The target is a nucleotidyltransferase family protein from Cyanophyceae: MGVLVSSKSDIFEQLKAHWEMLEGYGVRRCGLFGSFRRDEATPESDIDLLVVFEPELKTFMNYMDLYFFFEELFGRKIDMVTPESLSPIFGHRILEEVEYLDFV

The starting binder is an 87-residue miniprotein: DELEELIEKAVKKMGFGPEEMKEAFRQLKKKGDLKKIKKMKELLRKFMDRFKEFAEEDPEFAYFYERYIERIAEIIELVDEELEKEQ

The predicted pose of the binder on its target:
């Protein structure tokens, strides 16, 4: 069904393992925020992802297909945002917290 | 053209414009991909909820957030009509 994840590093392992697929959807960078980032995740927690698309591949269809890919991969609710869709008042909190996948 | 600039500004704050969402629906409808159409409805509701929050957070621009929400709601009606045809 979905891949079992419980920690920040579980999420990053999956992002790395599927990176070519993510690039195919136009993903330039992918970051983690929320309860998984803060090590506060429970079995009921959503997975909170911030996605930066290549500008020419930033389409609603690619966003939707990527969202469905993550939902299938993890078998749980996904909260997926882009920098442009962050709250104009409170979005800076997410940007300060977010940890991006780093291949080094 | 001030109206064009306001629309462009609102679209940038939304990440994706309602016309782009409607185009995605048209493509899925053309393919007959009912599974994705059902899932798209869930995503459209998430966008509406997000922009309802923005309207509360940023009252000076509430008019534009509310217009965006209305456009998404119209798309959801089209989605519901399509799903009902297949029931």
């Amino acid at each position: 069904m979905g891949v079992l994840v419980s920690s920040k590093s579980d999420i990053f392992e999956q992002l790395k393992a599927h990176w070519e697929m993510l690039e195919g959807y136009g993903v330039r960078r992918c970051g983690l925020f929320g309860s998984f980032r803060r090590d506060e995740a429970t079995p009921e927690s959503d997975i909170d992802l911030l996605v930066v698309f290549e500008p020419e591949l930033k389409t609603f269809m690619n966003y939707m297909d990527l969202y469905f890919f993550f939902e299938e991969l993890f078998g749980r609710k996904i909260d997926m945002v882009t920098p442009e869709s962050l709250s104009p008042i409170f979005g800076h909190r997410i940007l300060e917290e977010v940890e991006y996948l780093d291949f080094v | 053209d001030e109206l064009e600039e306001l629309i462009e500004k609102a679209v940038k704050k939304m990440g994706f414009g309602p016309e782009e969402m409607k185009e995605a629906f048209r493509q899925l409808k053309k393919k007959g991909d009912l599974k994705k159409i059902k899932k798209m409805k869930e995503l459209l509701r998430k966008f509406m909820d997000r922009f309802k929050e923005f309207a509360e957070e940023d009252p000076e621009f509430a008019y534009f957030y509310e217009r965006y929400i209305e456009r998404i709601a119209e798309i959801i009606e089209l989605v519901d009509e399509e799903l009902e045809k297949e029931q």

The site centers on a target helix carrying nonpolar F60, M61, Y63, M64, Y67 and F68 beside acidic D65, E71 and E72. Nearby lie the target's K58 and T59 and its stretch from E84 to F90. Every structure and every verdict on binding here comes from prediction, not experiment. The starting binder is our first lead.

## Positions 13 and 54

What do K13R and F54M do together? Predicted affinity falls. Binder R13 reaches target P88, but in helix 3 the F54 ring lay against target L86, S87 and P88, whereas M54 only grazes S87. The flexible methionine may cover this loop less well.

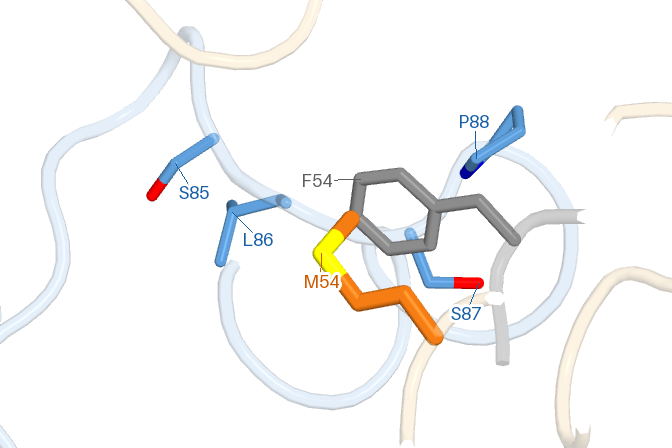
F54M beside target S85 through P88, with the old side chain gray, the new one orange and target residues blue. Only one of the repeated predictions is pictured each time, with dashes for its possible hydrogen bonds; the description keeps to bonds found in a majority of the models.

## Positions 14, 36 and 40

How about M14E, K36R and M40L? They are expected to reduce affinity. Binder R36 keeps the salt bridge to target D65, L40 still meets target F60 and M64, and position 14 stays peripheral. Binder E20 leaves target T59, but the contacts offer no clear cause.

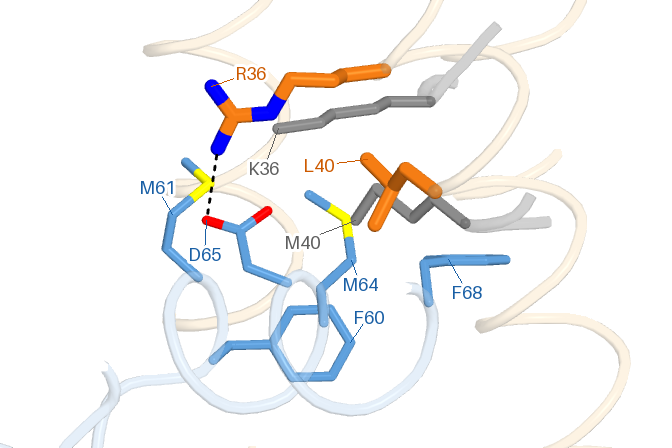
M40L and K36R with target F60, M61, M64, D65 and F68.

## Positions 14 and 54

What if M14E accompanies F54K? The calculation disfavors the pair. Binder K54 gives up the ring's packing and merely brushes target S85, while E14 adds no firm contact. Either the lost packing or the new acid could be responsible.

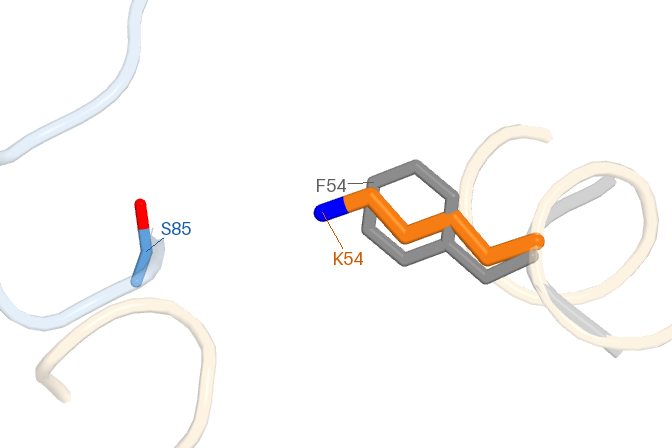
F54K near target S85, with the old binder laid onto the new pose.

## Positions 12, 43 and 54

Where do K12R, L43I and F54K take us? Predicted affinity drops. In helix 3, binder I43 trades target Y63 for F60 and remains among nonpolar neighbors. Binder K54 again has little hold on the loop and R12 has no steady partner, so blame cannot be assigned.

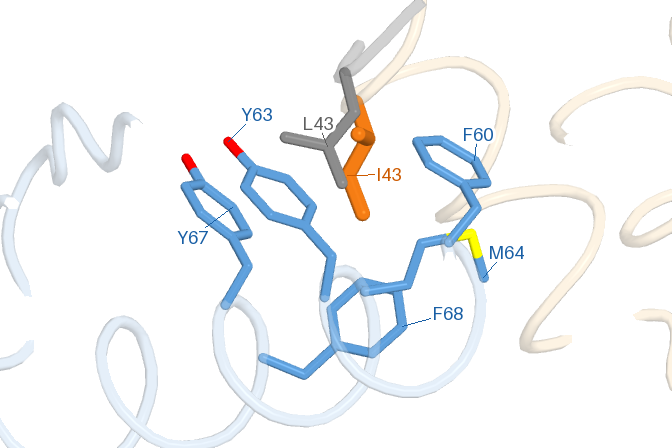
L43I among target F60, Y63, M64, Y67 and F68.

## Positions 13, 16 and 43

What follows from K13N, F16M and L43S? Predicted affinity falls sharply, and no reliable pose emerges. The binder's loop residue F16 had covered target K58, T59, F60 and Y63, and L43 had sat against the target helix. Losing a ring while placing a small polar serine there plausibly undermines the hydrophobic core.

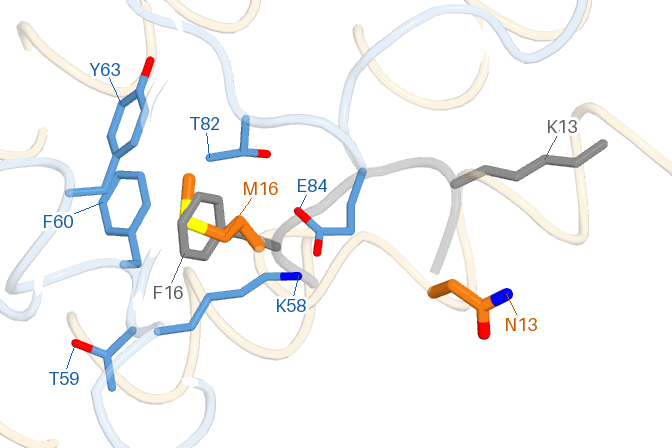
F16M and K13N with target K58, T59, F60, Y63, T82 and E84.

## Positions 15, 16 and 36

How do G15Y, F16I and K36F fare? They are strongly disfavored by the calculation, which cannot place the binder with confidence. The binder loses its F16 ring and the charge that paired with target D65. Either could matter, and the tyrosine's effect cannot be separated out.

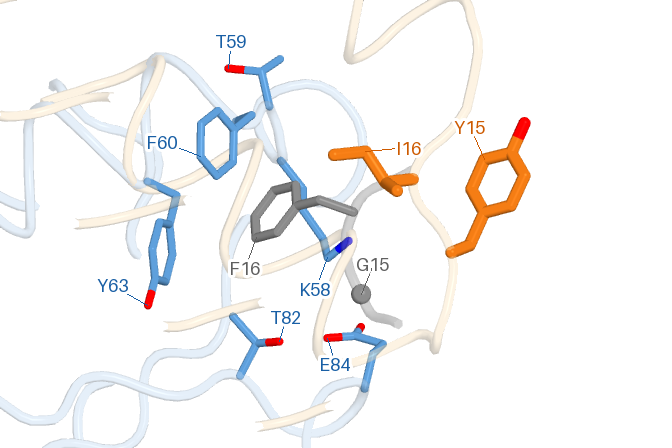
F16I and G15Y on the earlier design's pose, near target K58, T59, F60, Y63, T82 and E84.

## Positions 40 and 50

What happens with M40Q and R50M? A large loss of affinity is predicted, with no dependable pose. Binder M40 had nestled against target F60 and M64, where a polar amide would probably be costly to bury. Binder R50 had only glancing contacts, though it may contribute.

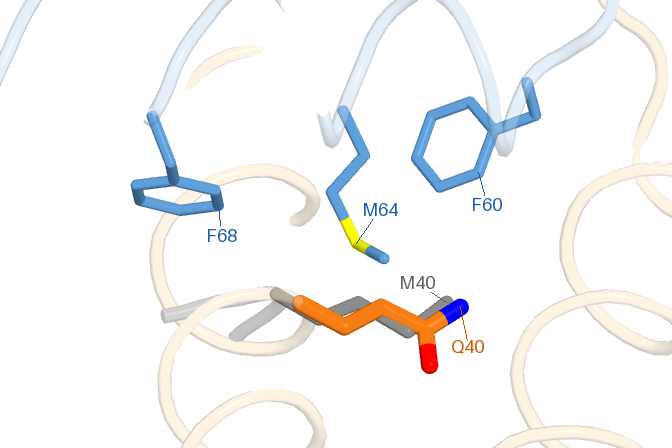
M40Q beside target F60, M64 and F68.

## Positions 13 and 39

And K13R with K39R? Predicted affinity is essentially unchanged, so the lead stays. Binder R39 retains target F68 and the E71 salt bridge, adding another to E72. Binder R13 meets target P88 and forms a backbone hydrogen bond with S85. Extra polar contacts may only repay the cost of shedding water.

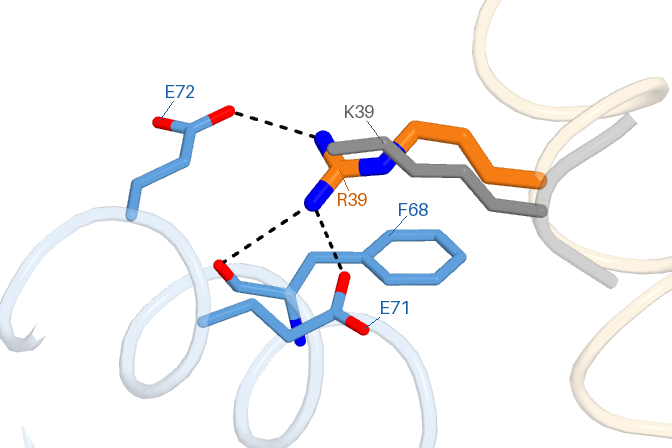
K39R with target F68, E71 and E72.

## Positions 27, 28 and 43

What comes of Q27I, L28Y and L43I? Predicted affinity rises, and this variant becomes the current lead. In helix 2, binder I27 offers target M61 a nonpolar partner in place of an amide, and Y28 lays a ring on M61 and M64. Binder I43 exchanges target F68 for F60, while A24 gains target M61 and K39 gains M64 and Y67. A snugger hydrophobic fit is plausible, but credit belongs to the trio.

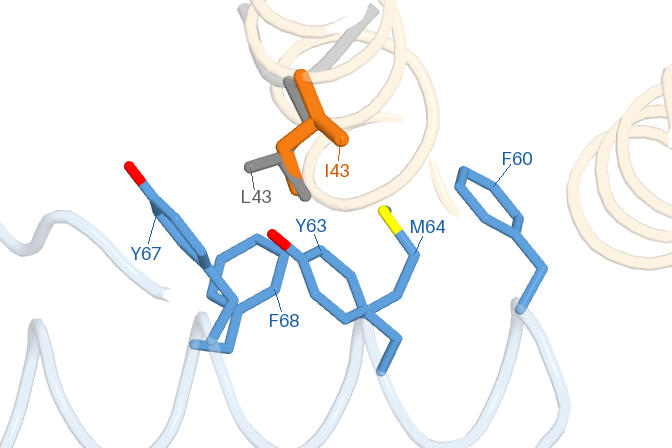
L43I against target F60, Y63, M64, Y67 and F68.

## Positions 36 and 54

What do K36R and F54K do in this background? Predicted affinity holds steady, and neither is kept. Binder R36 preserves the bridge to target D65 and adds M64. This time binder K54 lies along target S85, L86 and S87 and hydrogen bonds to the E84 backbone. The ring is apparently replaceable in some settings.

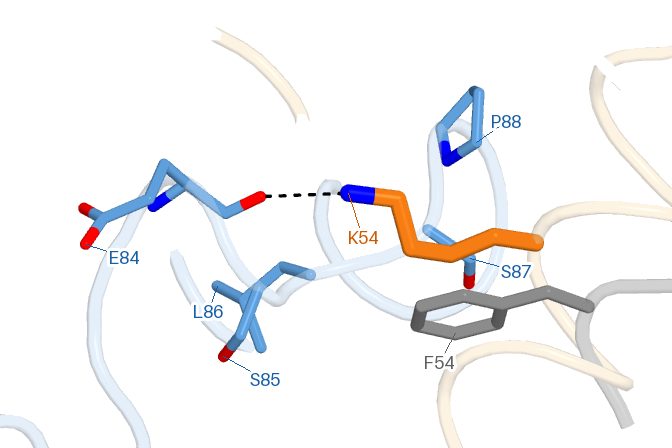
F54K alongside target E84 through P88.

## Positions 14 and 28

How does the lead respond to M14F and Y28H? They are expected to reduce affinity. Binder H28 hydrogen bonds to target D65 but leaves M64, and binder K36 loses its D65 bridge. With F14 still peripheral, the smaller, more polar ring at 28 is the likelier cause.

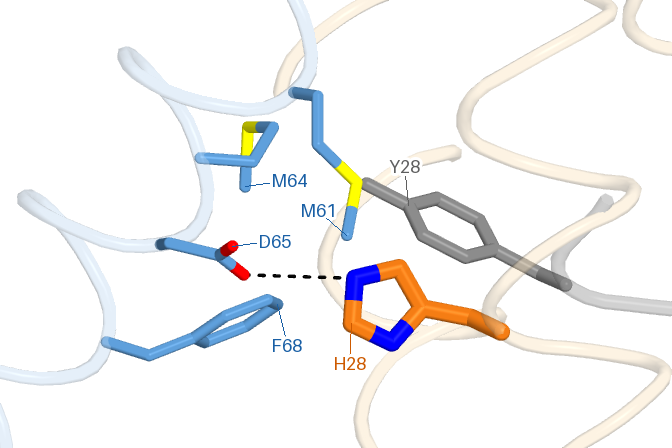
Y28H with target M61, M64, D65 and F68.

## Positions 13, 50 and 65

What about K13L, R50K and Y65M? Predicted affinity falls steeply. In the current lead, binder R50 forms a salt bridge with target D79, which the shorter K50 scarcely reaches. Binder positions 13 and 65 had only faint contacts, and D58 leaves target P88. These changes hardly explain so large a drop.

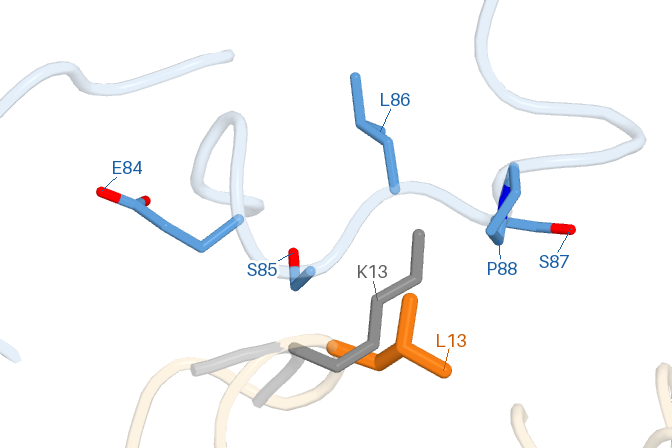
K13L near target E84 through P88.

## Positions 13, 51 and 54

Do K13A, F51L and F54K shift the prediction? Yes, the calculation disfavors them. Binder K54 hydrogen bonds to the target backbone at E84 and L86 but misses P88, and A13 also withdraws from P88. Binder position 51 has no steady target contact, so any effect there is probably indirect.

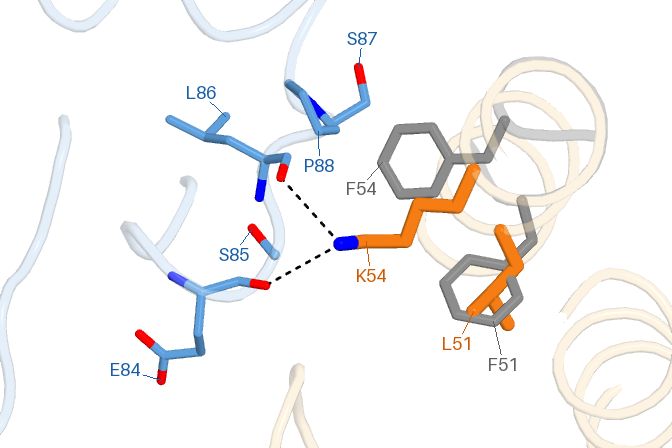
F54K and F51L with target E84 through P88.

## Positions 35 and 44

What is the effect of K35W and L44F? They are expected to reduce affinity greatly. Binder W35 meets target F68 as lysine did, and F44 now presses on F60. The pose shifts, however, and binder G15 and F16 lose target K58. The added bulk may pry the binder out of position.

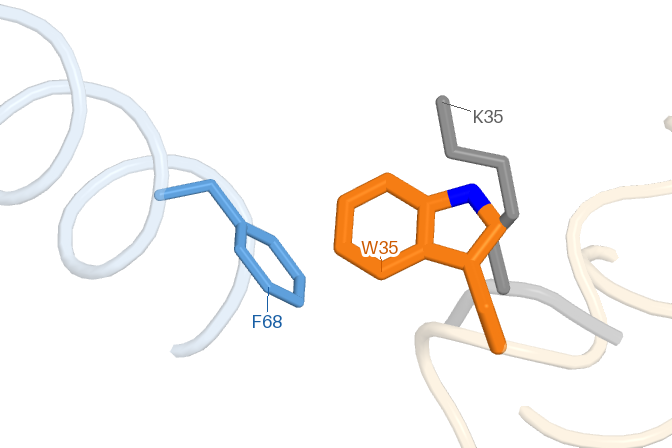
K35W beside target F68, with the old binder laid onto the new pose.

## Positions 15, 35 and 40

How do G15N, K35E and M40S compare? Predicted affinity declines. Binder N15 keeps the backbone hydrogen bond to target K58, but E35 leaves F68, and S40 hardly reaches F60 and M64. Serine probably leaves a gap, while glutamate seems ill suited to an acidic neighborhood.

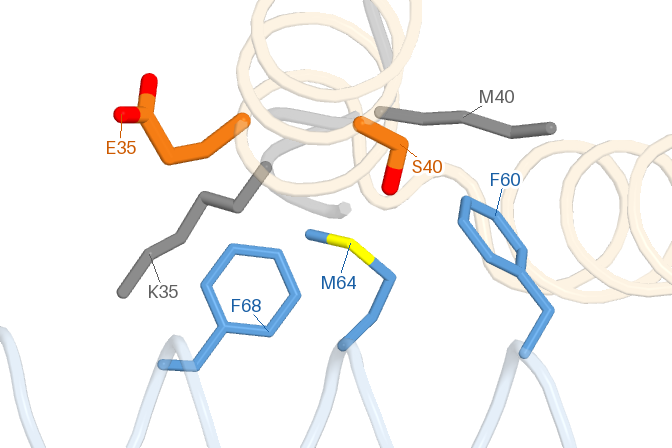
M40S and K35E with target F60, M64 and F68.

## Positions 43 and 65

Where do I43K and Y65F leave the design? The calculation strongly disfavors them. Binder K43 retains target M64 and Y67 but loses F60 and Y63, and binder K36 loses its bridge to target D65. Since binder position 65 is marginal to the interface, a charge in the hydrophobic core is the likelier problem.

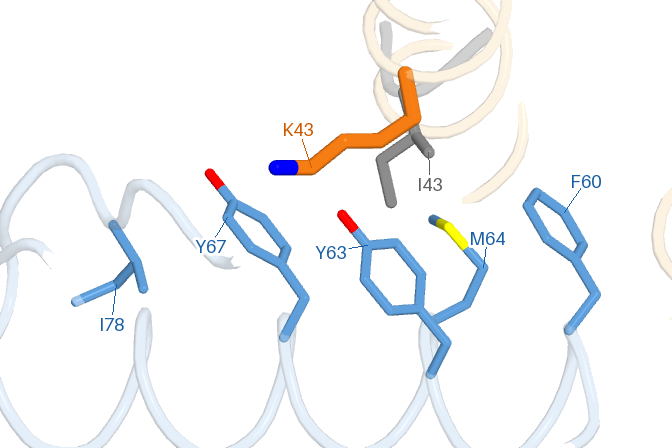
I43K among target F60, Y63, M64, Y67 and I78.

## Positions 13, 36 and 57

What do K13Y, K36Y and E57R bring? Predicted affinity plunges, leaving no trustworthy pose. Binder E57 had hydrogen bonded to target S87 and rested on I89 and F90. Reversing its charge may disrupt that fit, and tyrosine at binder position 36 cannot form a salt bridge with target D65.

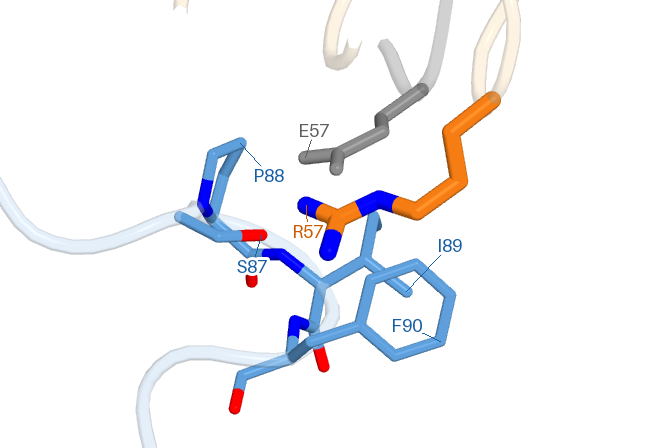
E57R on the earlier design's pose, near target S87, P88, I89 and F90.

## Positions 15 and 53

What results from G15F and E53Q? They are expected to enhance affinity, and both are kept. Binder F15 preserves the backbone bond to target K58 and adds packing on S85. Nearby, binder K13 bonds to K58 too, and M14 settles onto target E84 and P88. Binder Q53 has no steady contact, so the new ring is the more apparent, though unproven, cause.

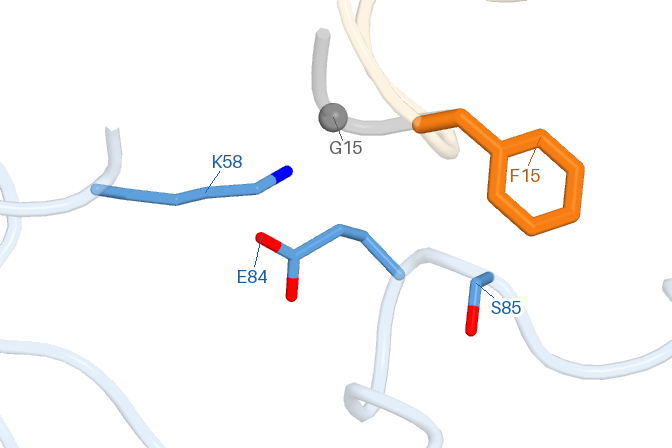
G15F with target K58, E84 and S85.

## What the target wants

The best design carries G15F, Q27I, L28Y, L43I and E53Q, and has a confidently modelled interface and far higher predicted affinity than the start: DELEELIEKAVKKMFFGPEEMKEAFRIYKKKGDLKKIKKMKEILRKFMDRFKQFAEEDPEFAYFYERYIERIAEIIELVDEELEKEQ

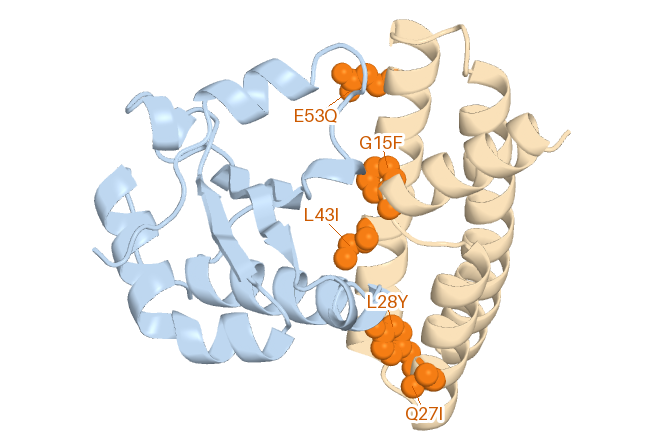
The final complex, with the target pale blue, the binder pale orange and side chains that differ from the start as orange spheres.

The predictions favor a hydrophobic core over target F60, M61, Y63, M64 and Y67. The binder supplies it with rings at 16, 28 and 47, methionine at 21 and 40, and isoleucine at 27 and 43. At the rim, they favor positive charge at binder positions 35, 36 and 39, facing target E72, D65 and E71; arginine appears tolerated at 36 and 39.

The favored design also grips target K58 through the backbone of binder residues 13 and 15, and covers target E84 through F90 with binder M14, F15, F54 and E57. Phenylalanine is the safer choice at 54, although lysine passed in one setting.

The calculation disfavors variants with polar or charged residues at binder positions 40 or 43, no ring at 16, aromatics at 36, or added bulk at 35 and 44 together. Because mutations always came in groups, these preferences remain inferences.